Student: The target is a barstar family protein from Streptomyces, possibly just one domain of it.

Target sequence: MKQSWWTSASPWMHHAVKGDIPSITAHPPSGAAVYKLEGLAMRNYDGLFAEFARKLSFPEYFGHNWPALEDCLYDMTWGPSASCYLLVINDWPAVLSESELDRPVFTRILSDVGASWAQYPGTPIAFNSLLVGEELRG

Starting minibinder: MLSEEEEKLFEKFFEVLKRKYPERRFSEYVMKELLAKVLEGKSMSEIDVEELADELLKVLKNPEEASSPMEKIIYEFFYGR

In silico complex, binder last:
Amino acid sequence: MKQSWWTSASPWMHHAVKGDIPSITAHPPSGAAVYKLEGLAMRNYDGLFAEFARKLSFPEYFGHNWPALEDCLYDMTWGPSASCYLLVINDWPAVLSESELDRPVFTRILSDVGASWAQYPGTPIAFNSLLVGEELRG
Amino acid sequence: MLSEEEEKLFEKFFEVLKRKYPERRFSEYVMKELLAKVLEGKSMSEIDVEELADELLKVLKNPEEASSPMEKIIYEFFYGR
């Protein structure tokens, strides 16, 4: 039985507790790409784009804005092929804490990207985000 | 916000993108926003969706070579604040 964050079924954003992350990421599916993003580096607009560019190795021409981020996440052909994708976003409460009006834009992008990869021609591709906090109870 | 006629233009544009560049993935949201930006500078009758698709991909692959008025609009969209 696969955990939901390894599948293409909605939802594509999942709240997780920090203590569970080691077990979640210990044995990823074959060919999975797991990216760890530090929410403490992503408190504002500039920090968010810098963290994505660094951790996902975006091309040097990446434009550091919302349209460029969304385009890169939809395309992904600039980077290594993967059978599925998982973003682990540590310290989720800190993400855009200094730019709260941007939070709905970011969460829309994460959800839309997941939905788009789930409709990949042929075999659907899982693209999920773990929003990591200290005291999340399901 | 695209009008009904502008939505029809977008549908043509997006179909051209999928036909000409079938191995690349495009966000409908992003491409609608781009078309809206383009229409701030041009009337609908001035838009050649085949040419726009080619100019878009040129800029995305070689942003430093953006030179025409349309290419600069695309550049600002993906590189401006």

What is the site like?

Tutor: It combines acidic helical residues, including Asp46, Glu70, Asp71 and Asp75, with aromatics such as Tyr74, Trp117 and Tyr120, and a loop carrying Tyr61 and Asn65. All structures and outcomes here are computed and await experimental testing. Each trial alters the template, the best binder so far.

Student: What does Phe26Ser do in the first trial?

Tutor: It is predicted to bind far worse. Either side chain only grazes target Tyr74, so contacts don't explain the loss. The phenylalanine may support the binder's own loop.

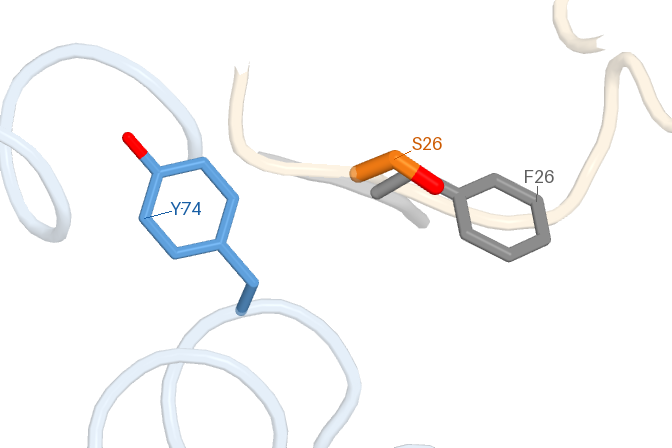
Phe26Ser near target Tyr74, with the old side chain gray, the new one orange and target residues blue. Throughout, dashed lines are the polar contacts of just the one model drawn; a bond that most other predictions lack is treated as absent in the text.

Student: And Arg24Glu with Leu60Ile?

Tutor: Predicted binding is far worse, with no reliable pose. In the template, loop residue Arg24 forms salt bridges with target Asp71 and Asp75, while helical Leu60 brushes target Tyr61 and Asp71. Glutamate probably repels those acids, though the paired substitutions can't be separated.

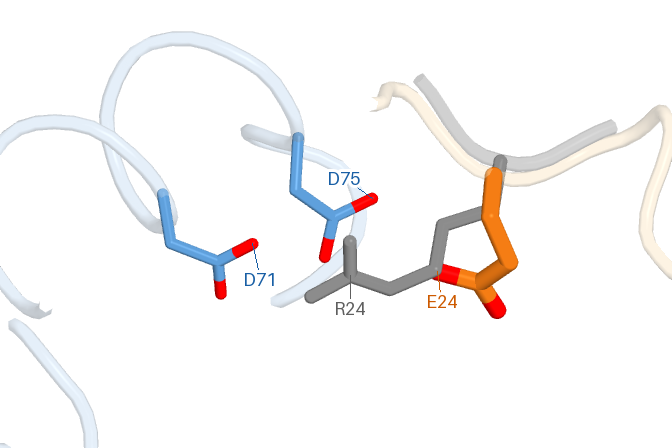
Arg24Glu by target Asp71 and Asp75, with the variant laid onto the template's pose.

Student: What about Arg25Glu?

Tutor: That too is predicted to bind far worse, and its placement is uncertain. From the binder's loop, Arg25 lies against target Tyr74, Trp117 and Tyr120, hydrogen bonding to Ser116 and the Tyr74 backbone. Shorter, negative glutamate presumably cannot replace a long hydrogen bond donor suited to aromatic surroundings.

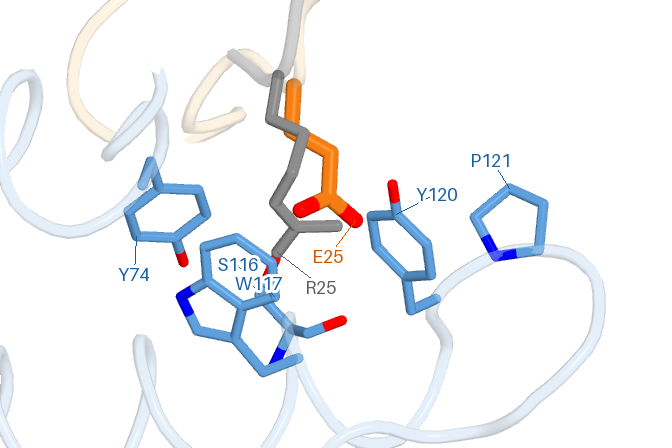
Arg25Glu overlaid on the template's pose, amid target Tyr74, Ser116, Trp117, Tyr120 and Pro121.

Student: How do Glu23Lys and Phe77His fare together?

Tutor: Predicted binding is about the same, so the template stays. Either residue at 23 just skims target Thr77. In the binder's fourth helix, His77 keeps phenylalanine's contact with target Pro67 and its backbone hydrogen bond to target Asn65, suggesting another ring can serve.

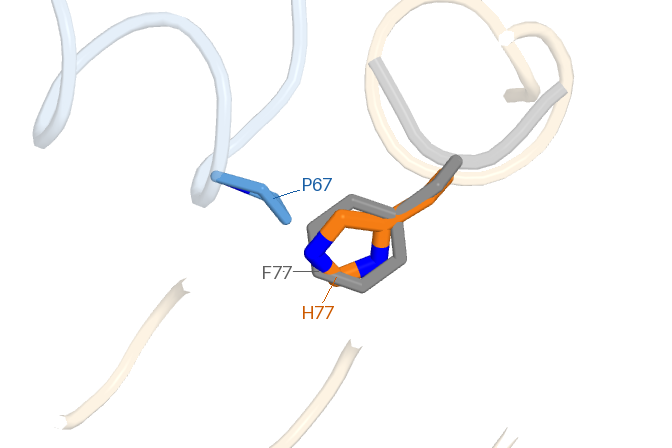
Phe77His beside target Pro67.

Student: What happens with Tyr79Thr?

Tutor: It is predicted to bind better and becomes the template. Tyr79, also in the fourth helix, rests against target Tyr61 and Gly63 and hydrogen bonds to the Tyr61 backbone; threonine makes only glancing contact with that loop. Binder Arg25 and Phe77 also lose hydrogen bonds, so the contacts leave the gain unexplained.

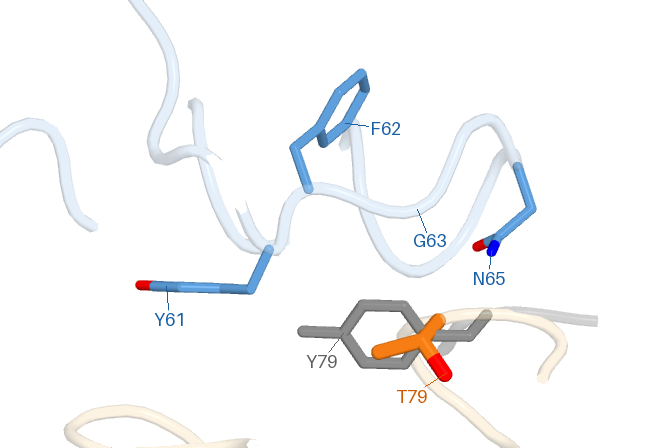
Tyr79Thr beside target Tyr61, Phe62, Gly63 and Asn65.

Student: And Leu60His on that template?

Tutor: The prediction is worse binding. Histidine presses against target Asp71 and hydrogen bonds to it, where leucine hardly touches. An added bond evidently need not help; perhaps the ring fits poorly in the binder's third helix.

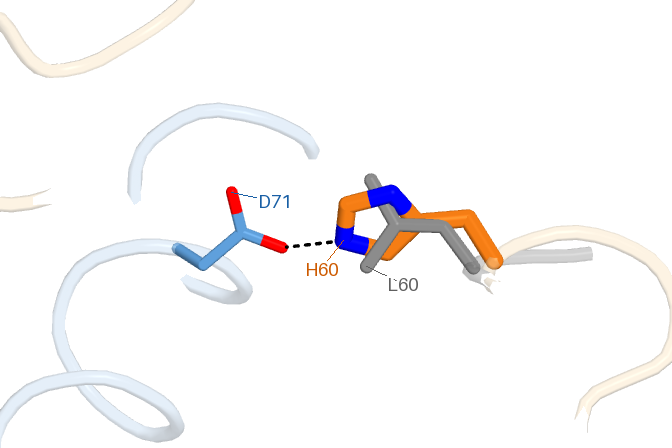
Leu60His next to target Asp71.

Student: What of Ser27Thr with Thr79Ser?

Tutor: The pair is predicted to bind far worse, without a dependable pose. Loop residue Ser27 hydrogen bonds to target Glu70 and nestles against target Tyr74, while Thr79 has only light contacts. An extra methyl might crowd position 27, but either substitution could be responsible.

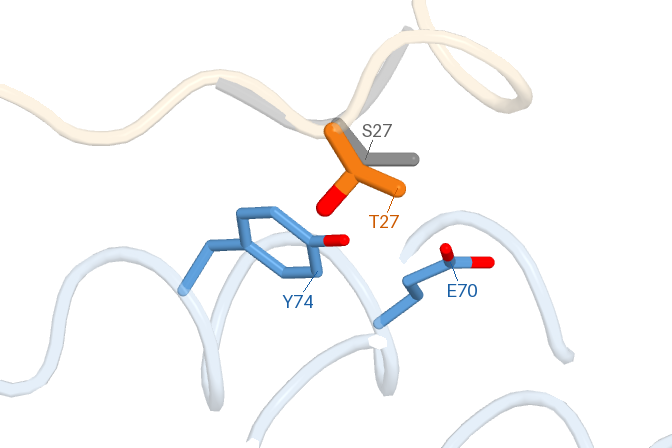
Ser27Thr near target Glu70 and Tyr74, with the variant laid onto the template's pose.

Student: How does Glu33Trp do?

Tutor: It is predicted to bind worse. Glu33, in the second helix, only brushes target Pro67, whereas tryptophan lies against it. Rings often pair well with proline, so this contact doesn't account for the decline.

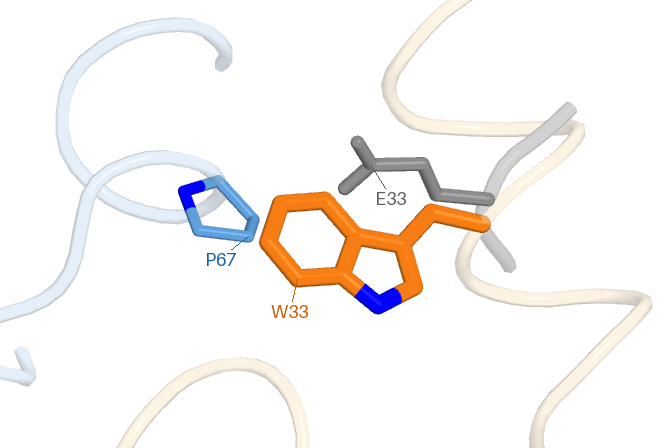
Glu33Trp beside target Pro67.

Student: And Val49Pro?

Tutor: Predicted binding is essentially unchanged, and valine stays. Neither residue makes lasting contact with the target. Proline often disrupts helices but seems tolerated here, early in the third helix.

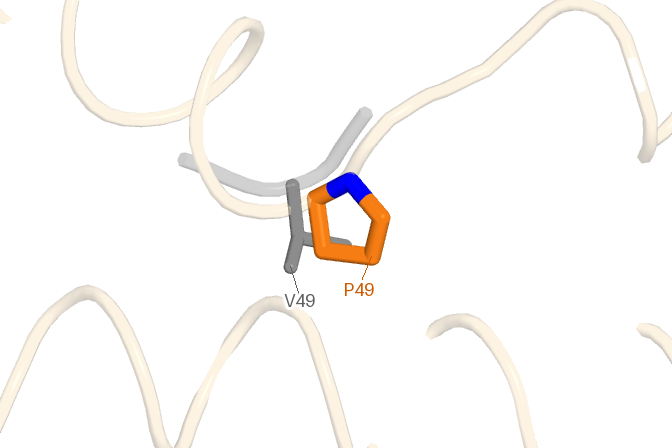
Val49Pro, with no target residue close enough to draw.

Student: What about Tyr75Ala with Thr79Gln?

Tutor: This variant is predicted to bind better, and both substitutions enter the template. Binder position 75 has no steady target contact before or after, but Gln79 hydrogen bonds to the target's Tyr61 backbone, which threonine only approaches. Binder Arg25 regains a hydrogen bond to target Ser116, and binder Phe77 one to target Asn65. Binder Lys61 replaces Pro63 against target Tyr61. Glutamine's reach may help, but the credit belongs to the pair.

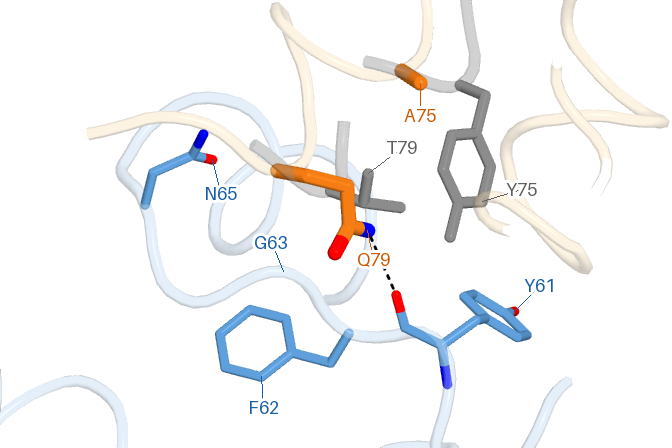
Thr79Gln and Tyr75Ala, shown with target Tyr61, Phe62, Gly63 and Asn65.

Student: Next, Arg25Val with Phe26Ile?

Tutor: Far worse binding is predicted, and no pose is trustworthy. Valine lacks Arg25's reach among the target's aromatics and its capacity to hydrogen bond with target Ser116. Replacing Phe26 may also disturb the binder's loop, so the blame can't be divided.

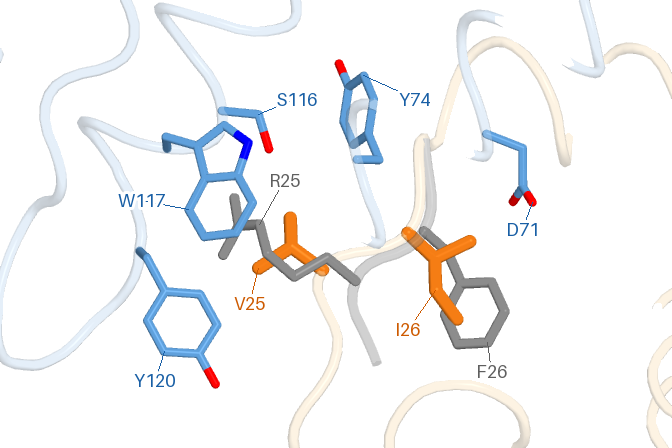
Arg25Val and Phe26Ile overlaid on the template's pose, with target Asp71, Tyr74, Ser116, Trp117 and Tyr120.

Student: And Arg24Asn with Ser27Tyr?

Tutor: They are predicted to bind far worse, in a different pose. Asn24 touches target Leu101 instead of bridging to Asp71 and Asp75. Tyr27 keeps a hydrogen bond to target Glu70 but leaves Tyr74 for Trp66, Pro67 and Ile109. Lost charge, added bulk or both may drive the shift.

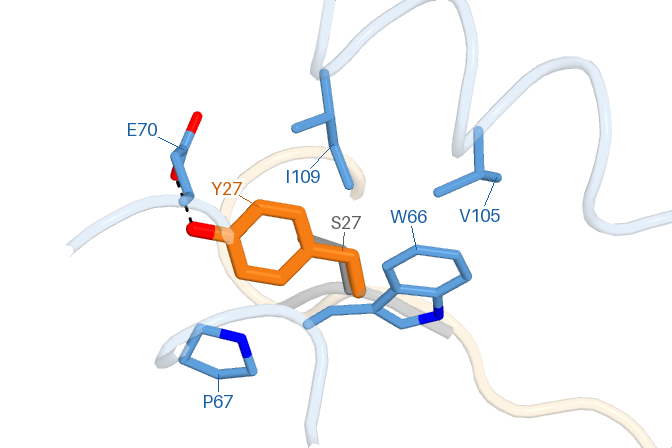
Ser27Tyr with target Trp66, Pro67, Glu70, Val105 and Ile109, the old binder laid onto the new pose.

Student: What does Gln79Ile do?

Tutor: It is predicted to bind far worse. Isoleucine's side chain cannot hydrogen bond to the target's Tyr61 backbone and only skims that loop. Binder Arg25 also loses its bonds to target Ser116, though binder Leu60 gains a backbone bond to target Tyr61. Since threonine does well with similarly light contacts, polarity may matter more than one particular bond.

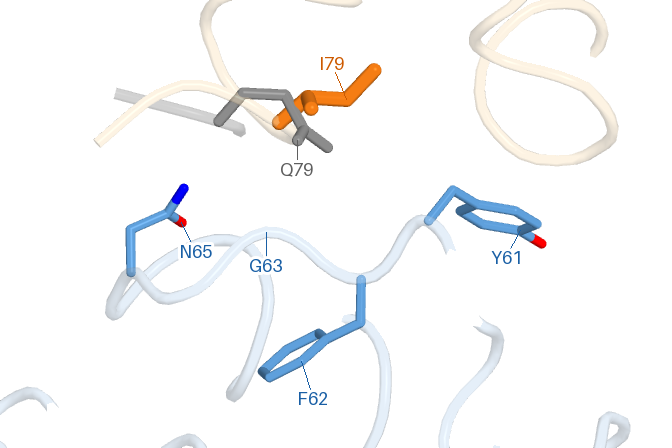
Gln79Ile beside target Tyr61, Phe62, Gly63 and Asn65.

Student: How about Phe26Asp?

Tutor: Predicted binding is far worse, with no settled pose. Phe26 scarcely meets target Tyr74, yet both serine and aspartate do badly, consistent with the ring shaping the binder's loop. Aspartate also brings negative charge near the target's acids.

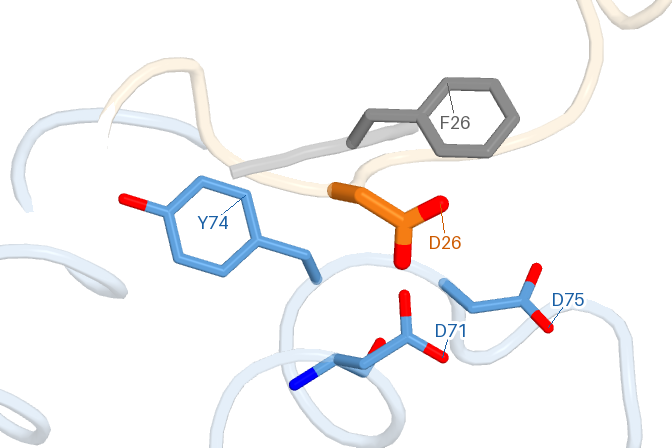
Phe26Asp overlaid on the template's pose, near target Asp71, Tyr74 and Asp75.

Student: And Met31Ala with Leu60Phe?

Tutor: Together they are predicted to bind far worse, leaving the pose unresolved. Met31, in the second helix, grazes target Asp71, and Leu60 sits against that acid in this template. Alanine might leave a cavity, or phenylalanine might crowd the interface; this trial can't distinguish them.

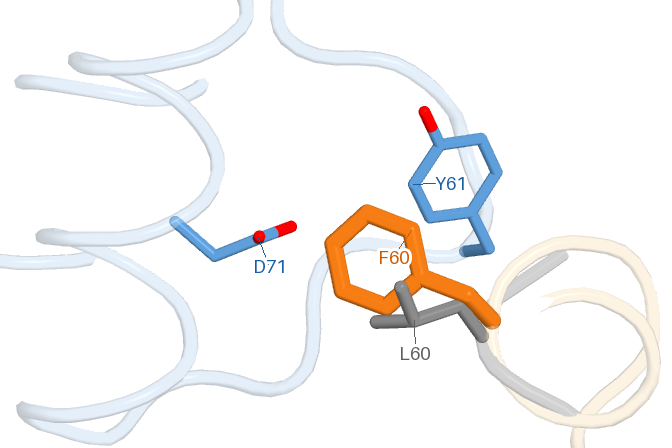
Leu60Phe near target Tyr61 and Asp71, with the variant laid onto the template's pose.

Student: What happens with Leu60Lys?

Tutor: Binding is predicted to stay about level, so leucine remains. Lysine keeps the contact with target Asp71 and adds a salt bridge. Binder Lys18 and Arg25 gain contacts around target Tyr120, while Arg25 loses a hydrogen bond to target Ser116. These changes may offset each other, and flexible lysine perhaps fits more easily than histidine.

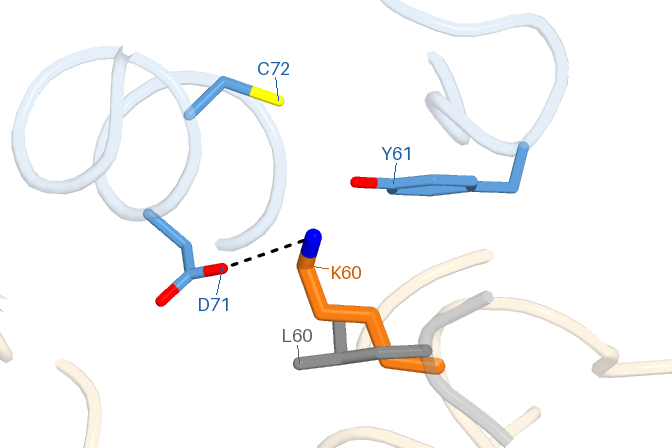
Leu60Lys with target Tyr61, Asp71 and Cys72.

Student: What about Arg24Tyr?

Tutor: It is predicted to bind far worse and cannot be placed with confidence. Neutral tyrosine cannot make arginine's salt bridges to target Asp71 and Asp75. This lone substitution supports the inference that position 24 needs positive charge.

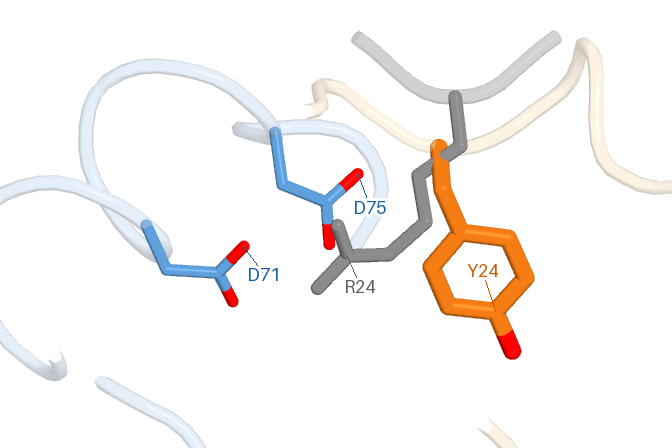
Arg24Tyr overlaid on the template's pose, by target Asp71 and Asp75.

Student: And Glu23Tyr?

Tutor: The prediction is little change, and the template stands. Glu23 only brushes target Thr77, and tyrosine makes no persistent contact, so this loop position appears peripheral.

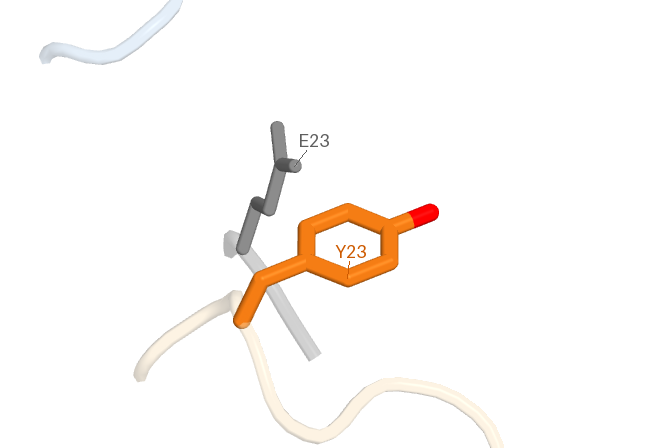
Glu23Tyr, with no target residue near enough to draw.

Student: Which design is best overall?

Tutor: The one carrying Tyr75Ala and Tyr79Gln relative to the start. It is predicted to bind far better than the starting binder, with a confidently modelled interface.

Final sequence: MLSEEEEKLFEKFFEVLKRKYPERRFSEYVMKELLAKVLEGKSMSEIDVEELADELLKVLKNPEEASSPMEKIIAEFFQGR

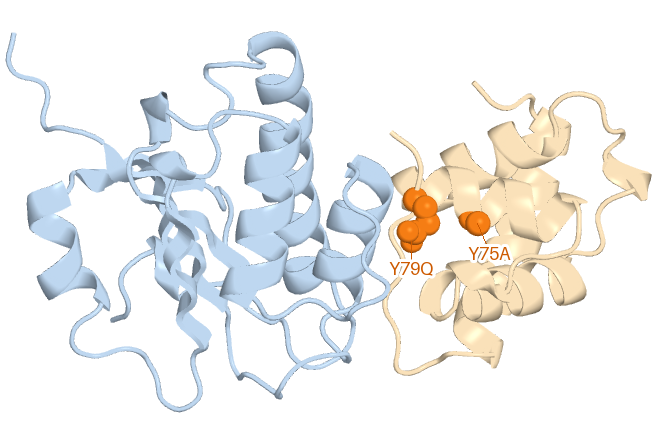
The final complex, with the target pale blue, the binder pale orange and side chains that differ from the start as orange spheres.

Student: So what does this target want from a binder?

Tutor: The predictions favor keeping the binder's loop intact: Arg24 for target Asp71 and Asp75, Arg25 for target Ser116 and the surrounding aromatics, Phe26 probably for structural support, and, less certainly, small Ser27 for target Glu70. At binder position 79 they favor polar glutamine, in the company of Ala75, facing the target's Tyr61 backbone.

The modelled interface also uses binder Val30, Phe77 and Phe78 around target Pro67, backbone hydrogen bonds to target Asn65, and binder Arg81 against target Asp46, though these are largely untested. Binder positions 23 and 49 look tolerant, and 60 accepts leucine or lysine.

The predictions argue against losing either loop arginine, small polar residues at 26, isoleucine at 79, histidine at 60 and tryptophan at 33. An extra contact alone does not promise better predicted binding.